Client: What is the target, and where does the binder sit?

Consultant: It is CysQ, a bacterial 3'(2'),5'-bisphosphate nucleotidase. The site spans several helices and loops, mixing charged side chains with nonpolar patches.

Client: The target sequence is: MTSADIDFDALAAMLAETAQRAGQAIRKIYAGGLQVREKADASPVTDADEAAEKIILADLARVAPNVPVIAEEAVASGSVPATDDVFFLVDPLDGTKEFVRGTGEFTVNIALVHGDIPRFGLILAPALGELFLTIAEDRAVRAEVGTDTVKPLDSVSHEPLQTRDPAPGRLVALASRSHMNETTERFLETHGVTETFQAGSSLKFCRIAQGLADVYPRLGPTCEWDTAAGDAILRAAGGVVLTEDGTPLRYGKAEDGYRNPGFIAWGRQPVQE

The starting minibinder, 76 residues long, is: MSFIDELSPEDRIVYNHKRRKYRRWLRASNSEELLEMVELLAYMTEVPKARAAFERLEAEGMSAEELYEEFFGPDD

Folding the sequences together gives this model.
């Protein structure tokens, strides 16, 4: 696979099944983890994260051995891939809090970055049976894959994703399930946000891409693997992810440890006066 | 007693998971980078007591090195 020619069909077909296998490993532990959360030495979320990562990294090494993979565990093992032009960003289990609390809103995130732009993104919510992914530079879809078996992407129907124009005077924002910081509260006030809506993990990007919400302000630190897949999906659905200074969020910041500044994910950016 | 000992069982699991990953993943060679690691941990866990502890201890003048020890501590 060359850095200039992303085969979206091949990536989508292969990684949809990879993510579902990782999701099965997560779900197996998730179902059991609620039973053991009272034990001091139990770490079901760590087990789920590691199981999913192992599956994803093994498949990527097999099908794309020359494309670097940036994942939390891969960097910790002392492997520092060169990220010149094309690389994967992987978050095997996003939404640790959702996993532990049993809400089901945790996800598997896989992205391919070309240059400093996330060109391919995949988000699977394994407990919800929802798969979101790019299928072309400007097209993303939702697929209902269920929770029981791995389904080939071409065996399920695809719902196109498109952001919406907000209703006049009714901007709907997504917020973390955690307590908001003062900066985020000020953002909501300044933009006249009338309604907030909860979603876990990277599903916030997906809900905007579905046209169900309008903005997601994240005005505190994150890592690139937390945002790249959602950014790609949202971008393909007509949205944009901007830093606070109004420029697109960029990827491949190895010198910054792959950390992001604060950002705002927009379905449609409001017209500036 | 650290704020970690005051966490609910669920919040402690979330916190310790992220702390383990960030300790293994992130590196710092100066005080500014140490502070950024601590801030990342405090906010990315989405555990309110961790964020509150960071804000309180920083306001009390705790150094980046002291904050790192408070949040990351010795390896498990």
């Amino acid at each position: 696979m060359t850095s200039a020619d992303i085969d979206f069909d091949a990536l989508a077909a292969m990684l949809a099944e990879t993510a579902q296998r990782a999701g099965q490993a997560i779900r197996k532990i998730y179902a059991g983890g609620l039973q053991v959360r009272e034990k001091a030495d139990a770490s079901p979320v760590t087990d789920a994260d590691e199981a999913a990562e192992k599956i994803i990294l093994a498949d990527l090494a097999r099908v794309a051995p020359n494309v670097p993979v940036i994942a939390e565990e891969a960097v910790a093992s002392g492997s520092v891939p060169a990220t010149d032009d094309v690389f994967f960003l992987v978050d095997p289990l996003d939404g640790t809090k959702e996993f532990v609390r049993g809400t089901g809103e945790f996800t598997v995130n896989i992205a391919l970055v070309h240059g400093d732009i996330p060109r391919f993104g995949l988000i699977l919510a394994p407990a919800l049976g929802e798969l979101f992914l790019t299928i072309a530079e400007d097209r993303a879809v939702r697929a209902e894959v269920g929770t029981d078996t791995v389904k080939p992407l071409d065996s399920v129907s695809h719902e196109p994703l498109q952001t919406r124009d907000p209703a006049p005077g009714r901007l709907v924002a997504l917020a973390s399930r955690s307590h908001m910081n003062e900066t985020t509260e000020r953002f909501l006030e300044t933009h006249g946000v009338t309604e907030t809506f909860q979603a876990g993990s990277s599903l916030k990007f997906c809900r905007i891409a579905q046209g169900l919400a309008d903005v997601y302000p994240r005005l505190g630190p994150t890592c690139e693997w937390d945002t790249a897949a959602g950014d790609a999906i949202l971008r393909a659905a007509g949205g944009v992810v901007l830093t606070e200074d109004g420029t697109p969020l960029r990827y491949g910041k190895a010198e910054d440890g792959y950390r992001n500044p604060g950002f705002i994910a927009w379905g449609r950016q409001p017209v500036q006066e | 007693m650290s704020f970690i000992d005051e966490l609910s069982p669920e919040d402690r699991i979330v916190y310790n998971h992220k702390r383990r990953k960030y300790r293994r993943w992130l590196r710092a060679s100066n005080s500014e980078e140490l502070l950024e690691m601590v801030e990342l941990l405090a906010y990315m866990t989405e555990v309110p007591k961790a964020r509150a502890a960071f804000e309180r201890l920083e306001a009390e003048g705790m150094s980046a090195e002291e904050l790192y020890e408070e949040f990351f501590g010795p390896d498990d």

Consultant: Every structure and binding verdict here comes from computation rather than experiment. The binder's first helix lies along target T46, D49, E72 and V100, while its second meets P221 to C223 and R259. Swaps always refer to binder residues.

Client: Is M44Q likely to hurt the interaction?

Consultant: No, it is predicted to help. Methionine rests against target T222, whereas glutamine hydrogen-bonds to target R218 and D226. A polar side chain plausibly suits these charged neighbors better. This becomes the best design so far.

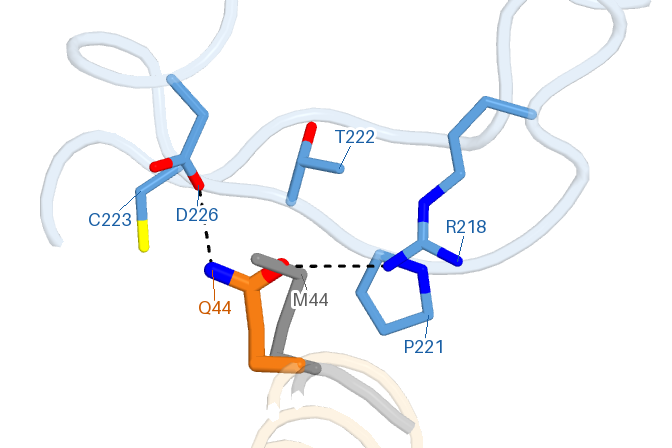
M44Q near target R218, T222 and D226, with the old side chain gray, the new one orange and target residues blue. Dashes in these pictures mark polar contacts in a single prediction; the text counts only contacts that most of the models share.

Client: What affinity change is expected for E46N?

Consultant: None to speak of. Asparagine keeps the backbone hydrogen bond to target K97, removes a negative charge near target E98 and hydrogen-bonds to R218. That brings no clear predicted gain, so E46 stays.

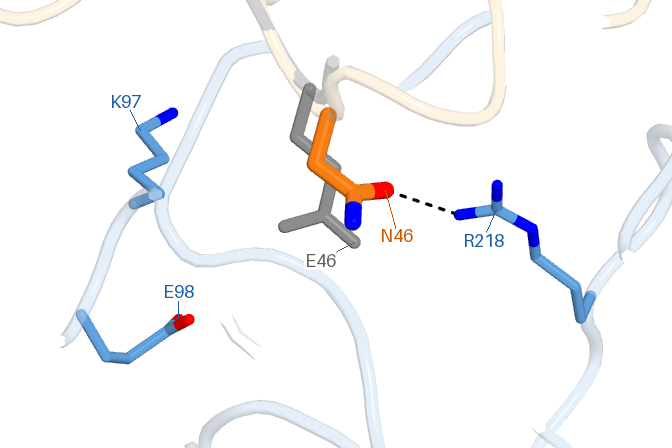
E46N beside target K97, E98 and R218.

Client: Estimate whether Q44E improves, impairs or maintains binding.

Consultant: It likely maintains it. Glutamate loses the hydrogen bonds to target R218 and D226 and sits near acidic D94 and D226. The contacts don't explain this tolerance, which suggests those bonds are not the whole reason for glutamine's advantage over methionine. Q44 stays.

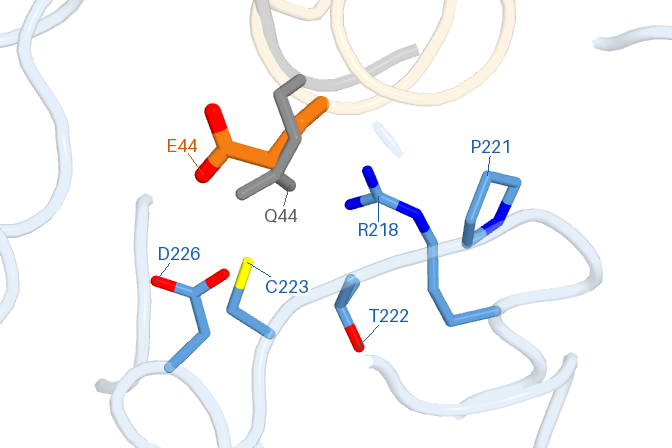
Q44E near target R218, T222 and D226.

Client: Would E36M weaken the interaction?

Consultant: Yes, the prediction is far worse. A salt bridge to target R259 becomes mere packing, the binder shifts, and its R20 and R24 lose their links to target T46 and E73. The charge pair probably helps hold the binder in position.

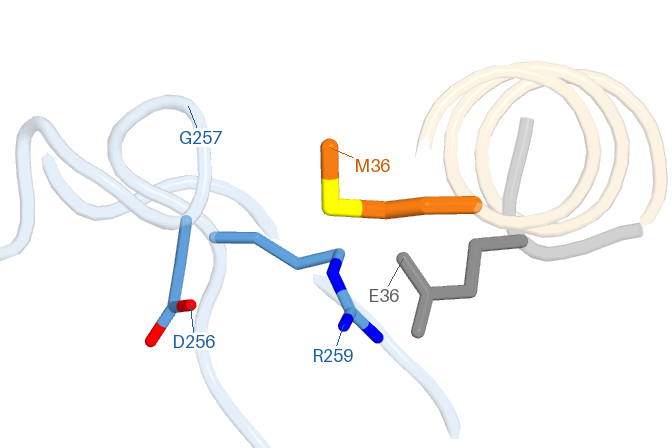
E36M beside target D256, G257 and R259.

Client: How is E46F expected to change affinity?

Consultant: A decrease. Phenylalanine keeps the backbone bond to target K97 and lies against R218, but binder K21 loses its salt bridge to target E73. Since asparagine is tolerated here, the trouble may be the bulky, nonpolar ring rather than the missing charge.

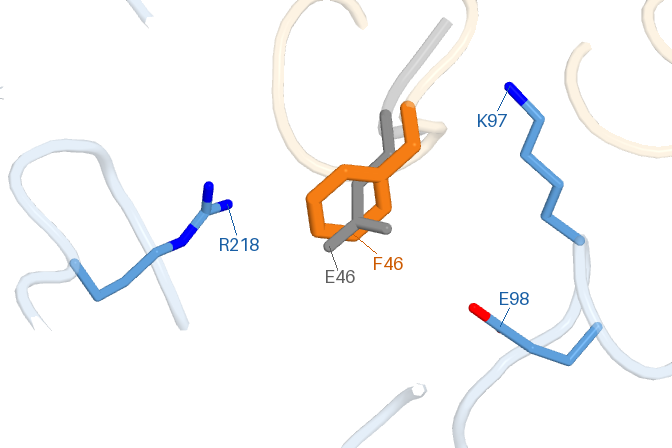
E46F beside target K97, E98 and R218.

Client: Does E10K improve, impair or maintain binding?

Consultant: It likely impairs it severely. Lysine still touches target V100, but the salt bridge to R101 is gone. Placing a positive charge where that arginine had an acidic partner probably unsettles the first helix.

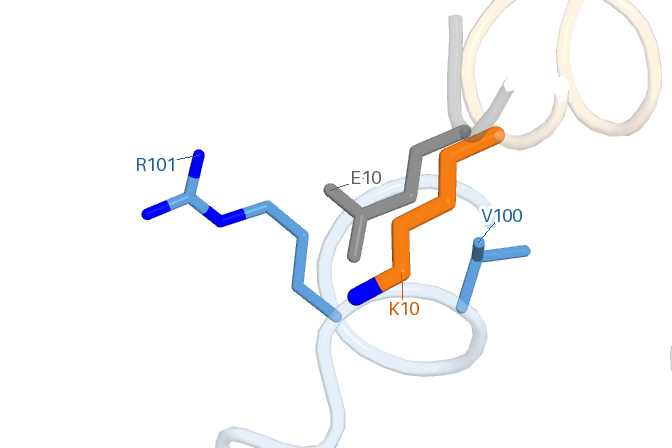
E10K beside target V100 and R101.

Client: Is L40Q likely to hurt?

Consultant: Yes, badly, by prediction. Leucine nestles against target P221, T222, C223 and R259, while glutamine keeps only R259. This patch appears to need a hydrophobic side chain, so L40 stays.

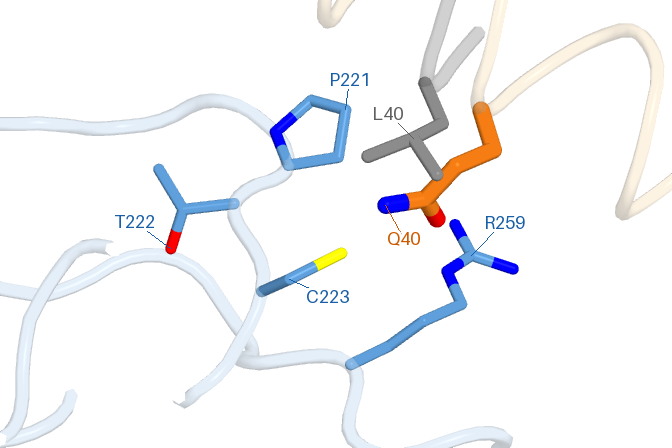
L40Q near target P221, T222, C223 and R259.

Client: What is the expected affinity change for the W25M variant?

Consultant: An increase. Methionine retains tryptophan's contacts with target V75, A76 and W225, giving up C223 and G257. Binder R24 and R27 gain hydrogen bonds to the backbone of target A76 and E255, respectively. The slimmer, flexible side chain may let its neighbors settle closer. This is now the best design so far.

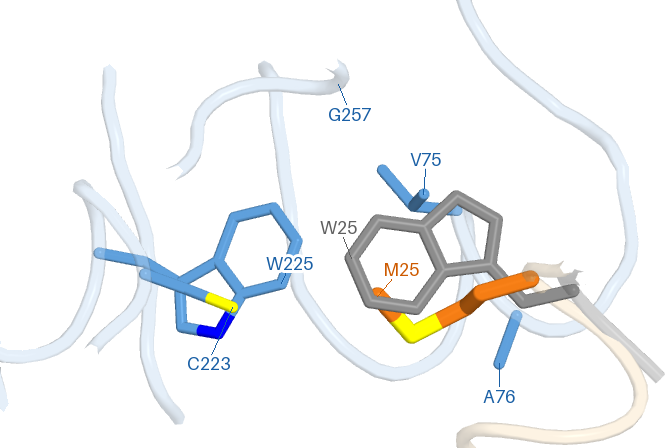
W25M among target V75, A76, C223, W225 and G257.

Client: What is your estimate for H17M/K21Y/R27N?

Consultant: It likely impairs binding greatly, and the binder can no longer be placed reliably. Beforehand, H17 hydrogen-bonds to target T46 and D49, K21 pairs with D49, E72 and E73, and R27 bonds to the backbone of E255. Losing that polar network is a plausible cause, but no single swap can be blamed.

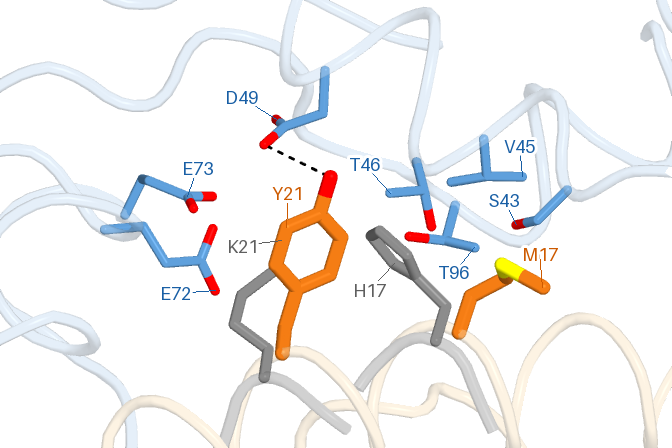
H17M and K21Y near target T46, D49, E72 and E73.

Client: Would R51Q harm the interaction?

Consultant: No, it probably stays the same. Arginine hydrogen-bonds to the backbone of target H179, which glutamine only grazes. That bond seems dispensable, though the swap offers no reason to replace R51.

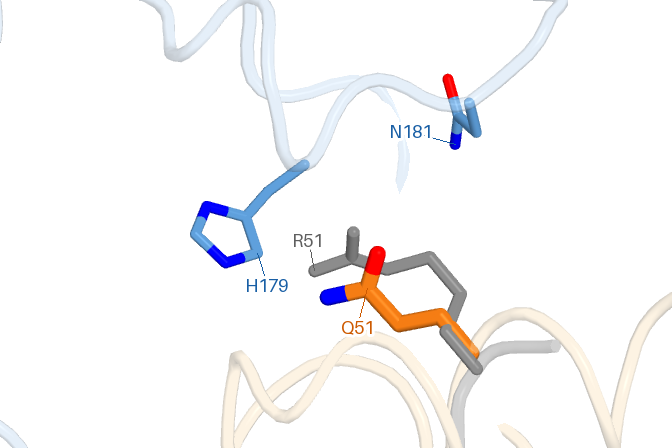
R51Q near target H179 and N181.

Client: What should A52D do to affinity?

Consultant: No real change is expected. Neither alanine nor aspartate makes lasting contact with the target from this spot on the third helix, and the swap is set aside.

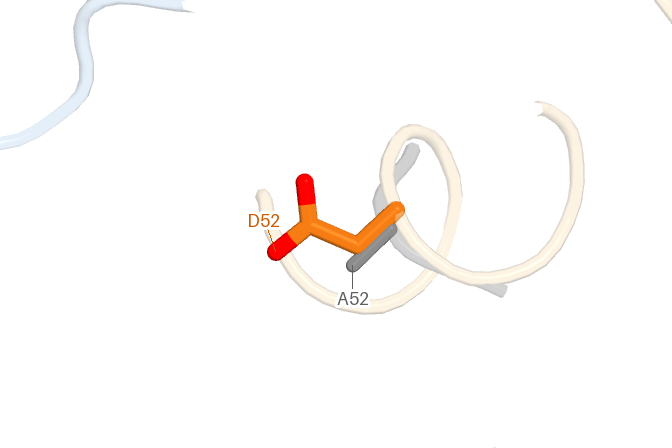
A52D, with no target residue close enough to draw.

Client: Estimate the effect of K18F/Y22R/E33Y on binding.

Consultant: It likely impairs it. F18 trades a salt bridge with target E72 for packing on T96, while R22 picks up E72, which tyrosine only brushed. Y33 exchanges a salt bridge with target R259 for packing and a hydrogen bond to the backbone of E255. Binder H17 and K21 also lose links to target D49 and E73. The new contacts apparently fail to compensate, though the swaps' effects can't be separated.

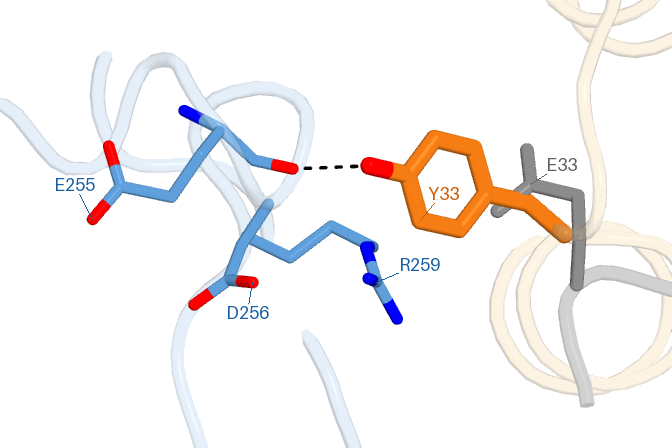
E33Y near target E255, D256 and R259.

Client: Is M25W/Q44E/E55D likely to hurt?

Consultant: Yes, it probably does. Tryptophan regains target C223 and G257, but binder R24 and R27 lose their bonds to the target backbone. E44 gives up its hydrogen bonds and sits near acidic target E72 and D226, while D55 loses a faint contact with N181. The earlier single swaps point toward tryptophan as a cause, without excluding the others.

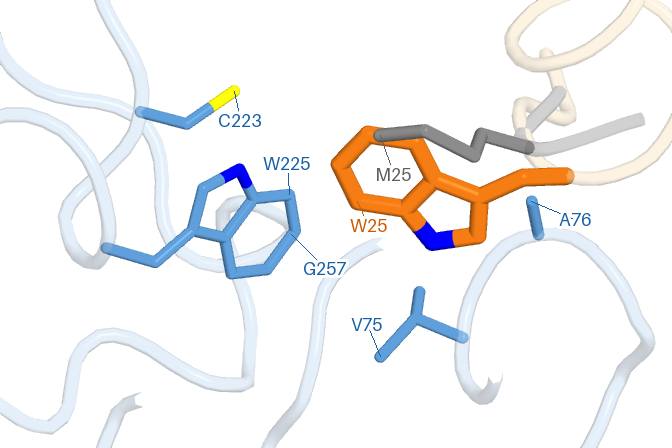
M25W among target V75, A76, C223, W225 and G257.

Client: What affinity change is expected for E6S?

Consultant: Essentially none. Neither side chain engages the target consistently from this binder loop, so E6 stays.

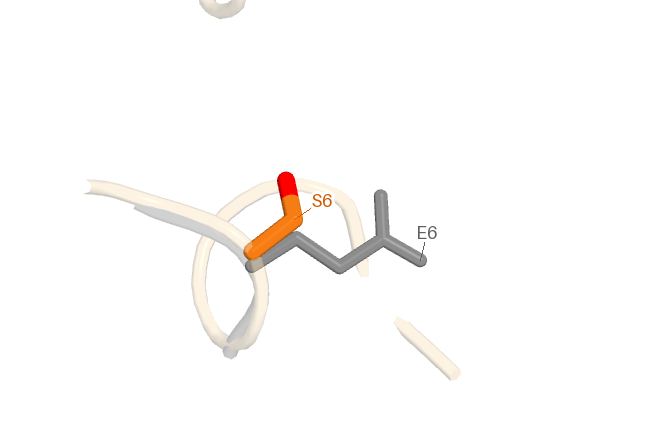
E6S, with no target residue near enough to show.

Client: Does Y43W/A52D/E55F improve, impair or maintain binding?

Consultant: It likely improves it, and the variant is carried forward. Y43 touches target P221 and makes a backbone hydrogen bond with R218, whereas tryptophan spreads over N181 and R218 through P221. F55 lies against target N181, which glutamate hardly reaches, and D52 remains out of contact. Broader aromatic packing is a plausible explanation, although neither ring is tested alone.

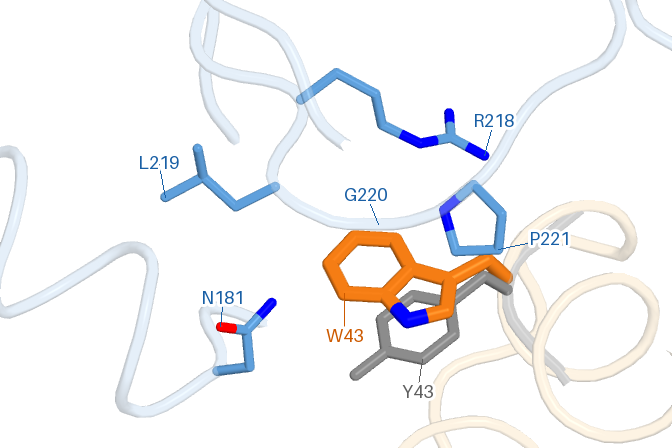
Y43W against target N181, R218, L219, G220 and P221.

Client: Which design is best overall?

Consultant: The one carrying W25M/Y43W/M44Q/A52D/E55F. It is predicted to bind far better than the start, with a confidently modelled interface.

Its sequence is: MSFIDELSPEDRIVYNHKRRKYRRMLRASNSEELLEMVELLAWQTEVPKARDAFFRLEAEGMSAEELYEEFFGPDD

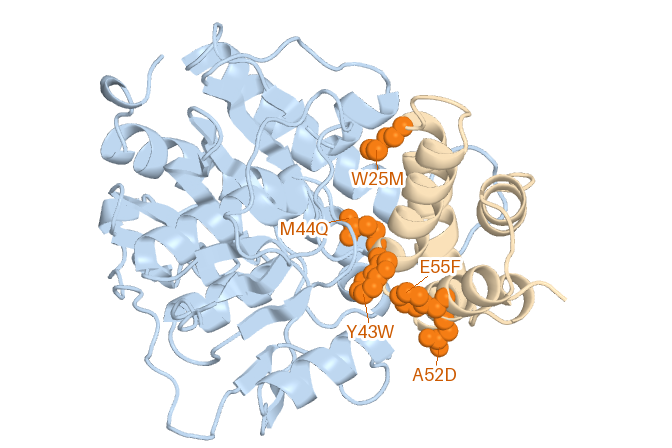
The final complex, with the target pale blue, the binder pale orange and side chains that differ from the start as orange spheres.

Client: What does this target want from a binder?

Consultant: The predictions favor acidic binder residues at 10 and 36, facing target R101 and R259, and a hydrophobic leucine at 40 against P221 to C223. They prefer methionine to tryptophan at 25 and a polar side chain at 44. Evidence from combined swaps supports keeping H17, K21 and R27 for their polar bonds, and placing aromatics at 43 and 55. Binder positions 6, 51 and 52 look tolerant. The things to avoid are a positive charge at 10, losing the acid at 36, a polar residue at 40 and a bulky ring at 46.